The target is a WXG100 family type VII secretion target from Microbacterium, possibly a single domain of the full protein. The binding site runs along two long helices and the short loop joining them, and mixes hydrophobic side chains with charged ones.

Target sequence: MPYPRGRGEADDGRMPPLLCTPPSTVTLEIVVRELDALAVRLDDLIARTRTLGERTDWQAEAAREFHTAATAWAGRVGALACTLAQVRFSAGAALQLQRWRAETDCA

The starting design is an 81-residue minibinder with three helices: MKSEKIKELAKKAIKRIRGSDGDDDDLIKEAKKLVKKIKKRIAKIAEESADDILKKIRKSANDKEFKKIKKKLKELGKELK

All structures and binding outcomes here are computational predictions, and none has been measured. Each mutant is made from, and compared with, the best design so far, called the baseline. Replacements are always in the binder.

## Mutant 1: I6->V, R18->K, S60->A

Predicted affinity decreases with these replacements. In the baseline, I6 touches target T83, R18 touches target A94, and S60 lies against target E61 and A62. The mutant cannot be placed reliably on the target, so there are no new contacts to interpret, and no single replacement can be blamed.

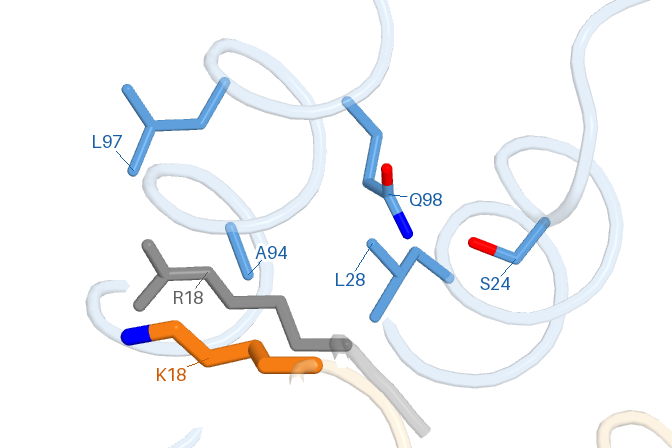
R18->K near target A94, L97 and Q98, with the old side chain gray, the new one orange and target residues blue. Each close-up shows one of several predicted models, with close polar atoms joined by dashes; some don't hold up in repeat predictions, and the text doesn't count them.

## Mutant 2: R18->N, I28->S, V35->Y

This combination lowers predicted affinity. The original residues meet target A94, I30 and E34, respectively. Two become smaller polar residues and the third a bulky aromatic, any of which could disturb the fit. The modelled binding mode is too uncertain to say which does.

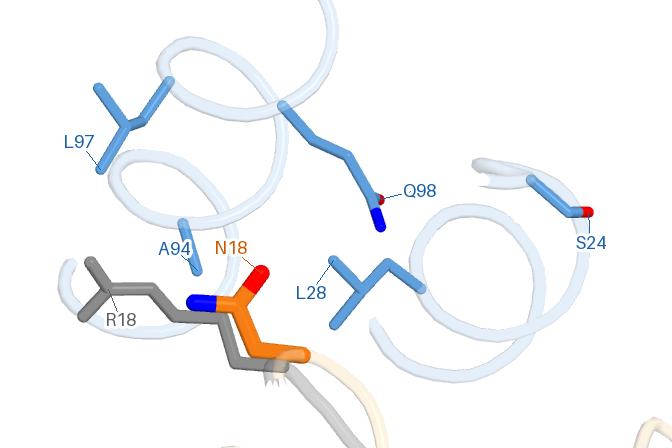
R18->N near target A94, L97 and Q98.

## Mutant 3: L76->Y

Predicted affinity increases sharply, and this mutant becomes the baseline. On helix 3, tyrosine lies against target L45 and R48, just as leucine does. Its broader ring plausibly covers the leucine and the arginine's aliphatic stem better, while its hydroxyl suits a partly polar setting. Elsewhere, binder K68 gains a hydrogen bond to target T56.

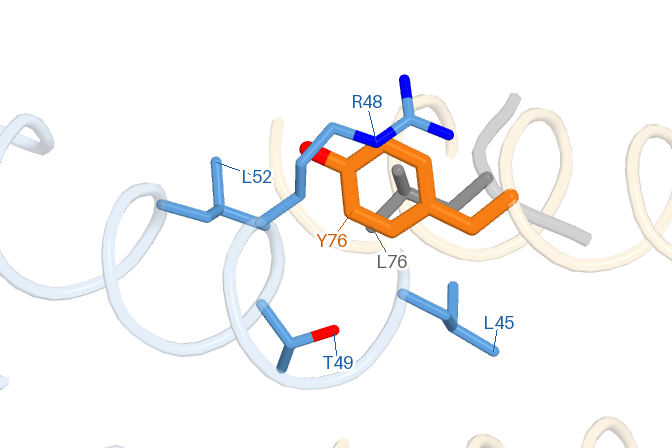
L76->Y with target L45, R48, T49 and L52.

## Mutant 4: D23->N, D52->S, L80->V

The result is a decrease in predicted affinity. Baseline D23, in a loop, hydrogen bonds to target residues including S24 and T27, and D52 forms a salt bridge with target R76. Neither replacement holds a lasting contact. V80 keeps target L45 but loses R41 and L42, which leucine reaches. Any of these losses could contribute.

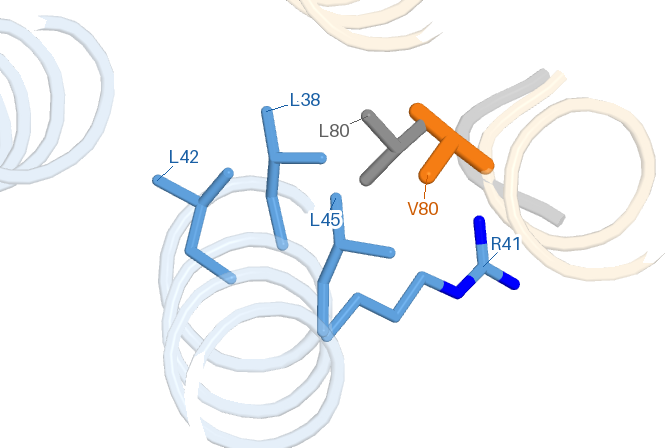
L80->V with target L38, R41, L42 and L45.

## Mutant 5: K39->D

Predicted affinity falls steeply. K39, on helix 2, forms a salt bridge with target E34 and rests against target L38, although target R41 is also close. Aspartate makes no consistent contact. It is probably too short to cover L38, and it puts a negative charge near E34.

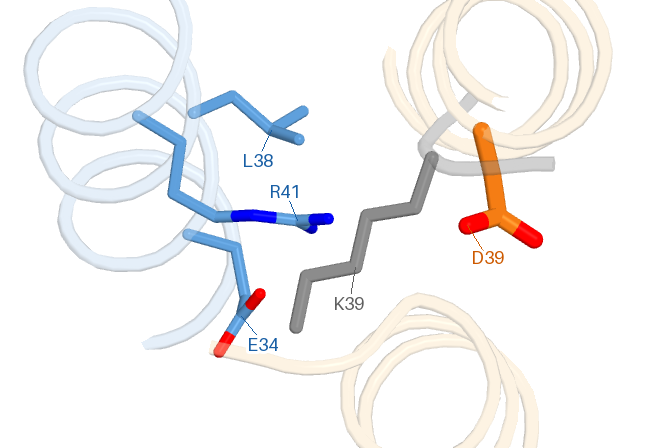
K39->D with target E34, L38 and R41.

## Mutant 6: I6->V, D24->Q, S49->I

Together these increase predicted affinity, and all three enter the baseline. V6 loses the contact with target T83, while Q24 grazes target S24 and T27 where aspartate has no regular partner. S49 touches target W73 and hydrogen bonds to target R76, whereas I49 lies against target L45 and W73. The added hydrophobic packing is an appealing explanation, but it is not tested alone.

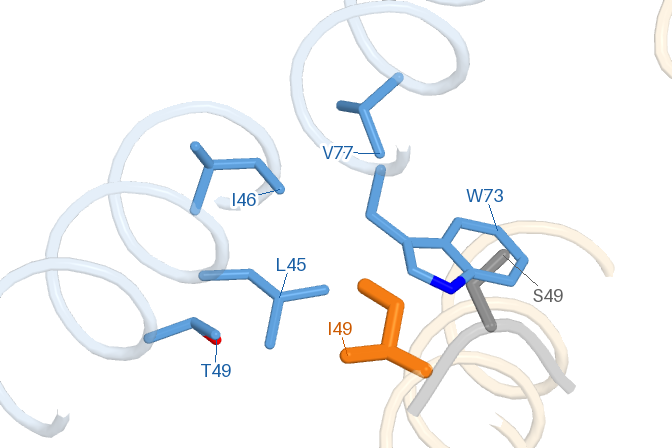
S49->I with target L45, W73 and V77, the old binder laid onto the new pose.

## Mutant 7: I45->V, I57->V, L80->N

Here predicted affinity decreases substantially. V45 gives up the contact with target L80 and only brushes target W73 and V77. V57 keeps target E65 and F66 but no longer reaches W58. N80 stays beside target L45 and makes hydrogen bonds with target R41 and R48. Those bonds apparently cannot repay the loss of hydrophobic bulk across the three positions.

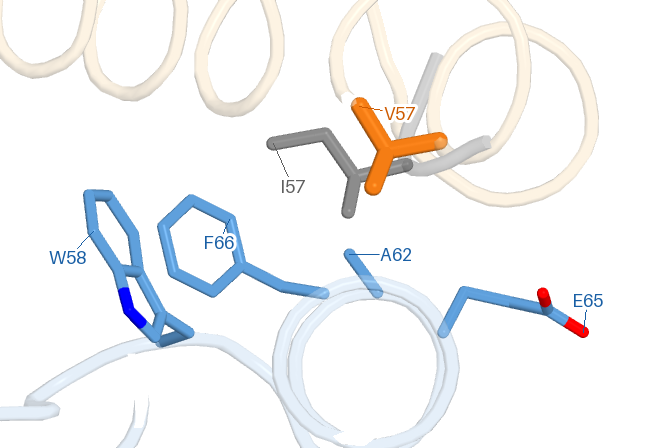
I57->V with target W58, E65 and F66.

## Mutant 8: K72->S

Serine at this position decreases predicted affinity. Both residues touch target L52 from helix 3, so the contacts alone do not explain the result. Lysine's longer carbon chain may cover that leucine more fully.

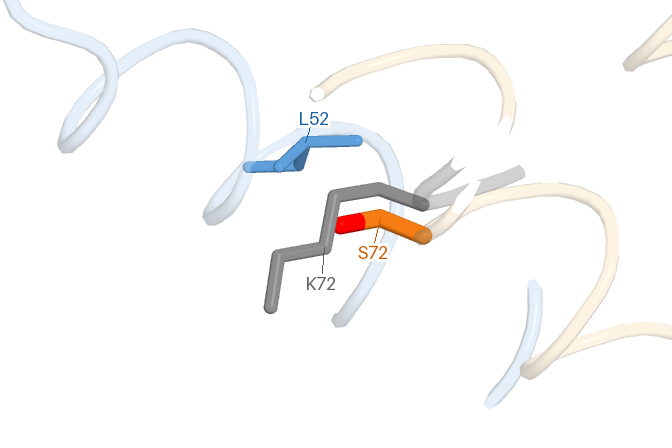
K72->S beside target L52.

## Mutant 9: A50->S, I53->F

Predicted affinity increases, and the pair is carried into the baseline. Alanine has no lasting partner, but S50 hydrogen bonds to target W73. In the preceding baseline I53 touches only target F66, while F53 spans F66, A69, A70 and W73. A flat ring seems well suited to lying over small alanines between aromatic residues. The binder also shifts on the target, and the gain cannot be assigned to either replacement alone.

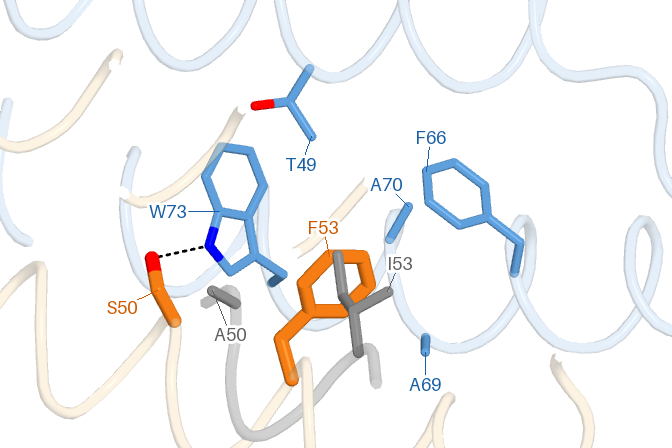
I53->F and A50->S with target F66, A69, A70 and W73.

## Mutant 10: K39->F, I45->E

A large decrease in predicted affinity follows. F39 still touches target E34 and L38 but cannot form lysine's salt bridge. E45 remains against target L80, placing a carboxylate where isoleucine offers a hydrophobic surface. Both changes look costly, and this mutant does not separate them.

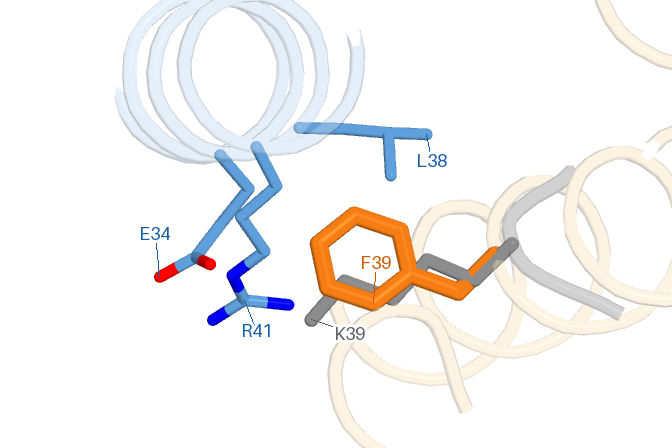
K39->F with target E34, L38 and R41.

## Mutant 11: I28->A, K39->W, K56->Y

Predicted affinity drops a long way. In the baseline, I28 rests on target I30, K39 pairs with target E34, and K56 just skims target A69 and A72. No dependable arrangement emerges for the mutant complex. Losing the charge at 39 fits the earlier results there, but the other replacements may matter too.

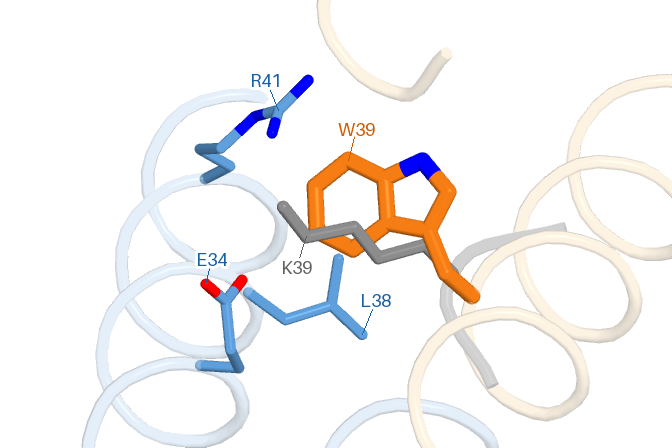
K39->W with target E34, L38 and R41.

## Mutant 12: I17->V

This replacement decreases predicted affinity markedly. I17, on helix 1, fits against target S24, T27 and L28, and valine retains T27 and L28 but loses S24. Contacts also change far away, with binder I42 leaving target L42. Such a large effect from one carbon suggests that I17 helps seat the whole binder.

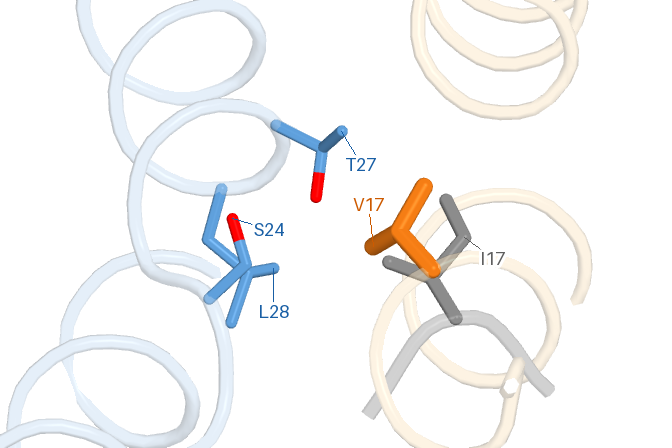
I17->V with target S24, T27 and L28.

## Mutant 13: K72->S, G77->V

Predicted affinity is essentially unchanged, so the baseline stays. S72 still touches target L52, and V77 reaches target L45, where glycine has no stable contact. Since K72->S alone is unfavorable in an earlier baseline, the added valine may be compensating, though the backgrounds differ.

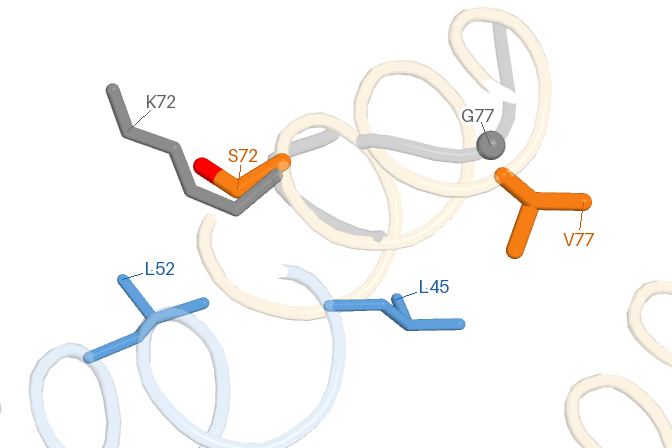
K72->S and G77->V with target L45 and L52.

## Mutant 14: R18->K

Predicted affinity holds about level, and arginine is retained. Both residues lie against target A94 and Q98 and share a backbone hydrogen bond with Q98, so a long basic side chain of either kind seems adequate. This hints that R18->K is not the main problem in mutant 1.

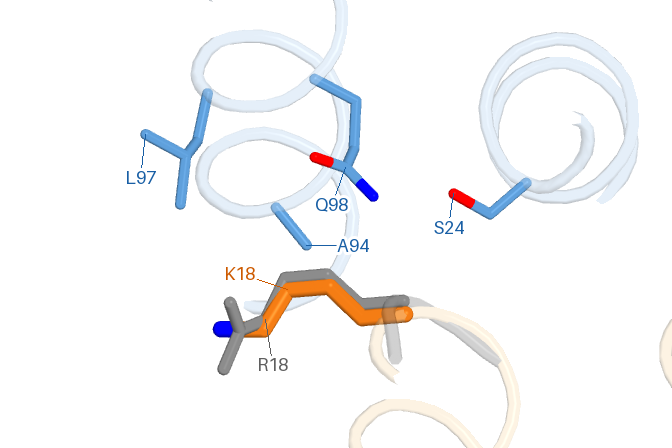
R18->K with target A94, L97 and Q98.

## Mutant 15: F53->W

With tryptophan, predicted affinity decreases. It keeps phenylalanine's contacts with target F66, A69, A70 and W73 and adds T49. However, binder K68 and L73 lose target L52 and T49, respectively, and binder E65 loses its hydrogen bond to the backbone of target Q59. The larger ring may be nudging helix 3 out of place.

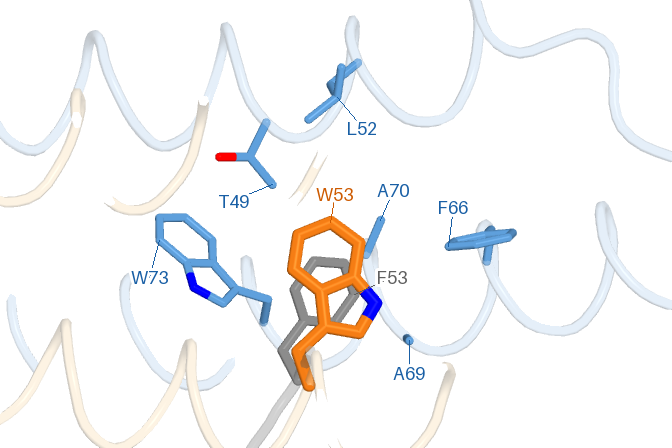
F53->W with target T49, F66, A69, A70 and W73.

## Mutant 16: I45->E

On its own, this replacement causes a steep decrease in predicted affinity. Glutamate touches target L80 as isoleucine does, but the likely cost is stripping water from a charge beside a hydrophobic residue. This replacement could account for the decrease in mutant 10, which leaves the effect of K39->F unresolved.

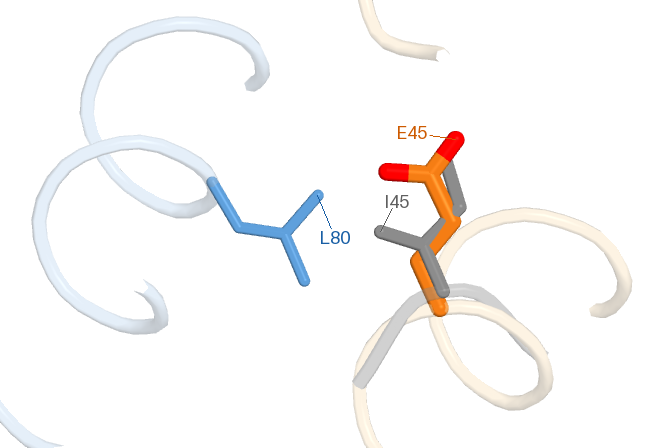
I45->E beside target L80.

## Mutant 17: K72->R

Predicted affinity decreases even though the charge is conserved. Arginine still touches target L52, but binder K68 loses that residue and binder E65 loses its bond to the target Q59 backbone. Given the serine result too, lysine's long, slender shape may matter more than charge alone, although the direct contact does not show why.

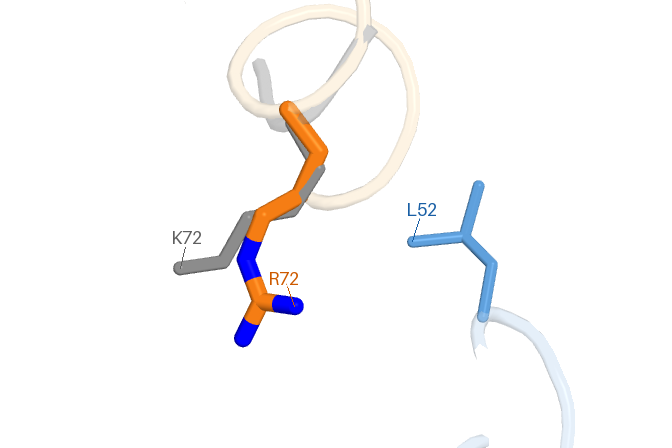
K72->R beside target L52.

## Mutant 18: K72->Y, E79->S

This pair brings predicted affinity down. Y72 leaves target L52 for L45 and R48, which binder Y76 covers in the baseline, and Y76 picks up target R41 and D44. S79 trades glutamate's salt bridge with target R48 for a backbone hydrogen bond with R41. Either the rearranged packing or the lost charge pair could be responsible.

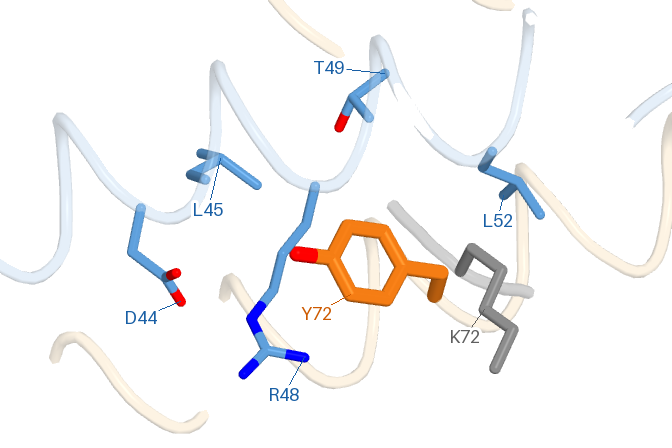
K72->Y with target L45, R48 and L52.

## What the predictions favor

The best design is mutant 9, which carries I6->V, D24->Q, S49->I, A50->S, I53->F and L76->Y. Its predicted affinity is far above that of the starting design, and its interface is modelled with confidence.

Final sequence: MKSEKVKELAKKAIKRIRGSDGDQDDLIKEAKKLVKKIKKRIAKIAEEISDDFLKKIRKSANDKEFKKIKKKLKEYGKELK

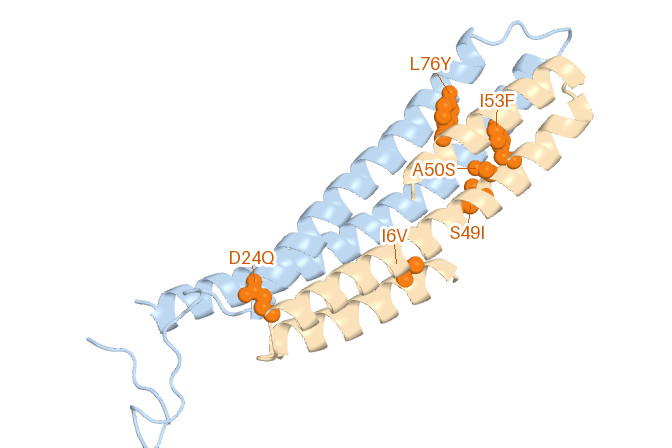
The whole final complex, with the target pale blue, the binder pale orange and side chains that differ from the start as orange spheres.

The predictions favor a long hydrophobic interface with a few well-fitted aromatic rings. The clearest single gain is tyrosine at binder position 76, against target L45 and R48. Phenylalanine at 53 suits the patch formed by target F66, A69, A70 and W73, with binder I49 and S50 also meeting W73, though each of these three arrives alongside other replacements.

Isoleucine is preferred at binder position 17, against target S24, T27 and L28, and at 45, against target L80. Lysine is the best residue tried at 39, where it pairs with target E34, and at 72, beside target L52. Position 18 accepts arginine or lysine. Evidence from combined replacements also supports keeping binder I57 and L80 for packing, and binder D52 and E79 for their salt bridges with target R76 and R48.

The changes to avoid, going by predicted affinity, are a negative charge at 39 or 45, trimming 17 to valine, enlarging 53 to tryptophan, and putting serine or arginine at 72 as a lone replacement.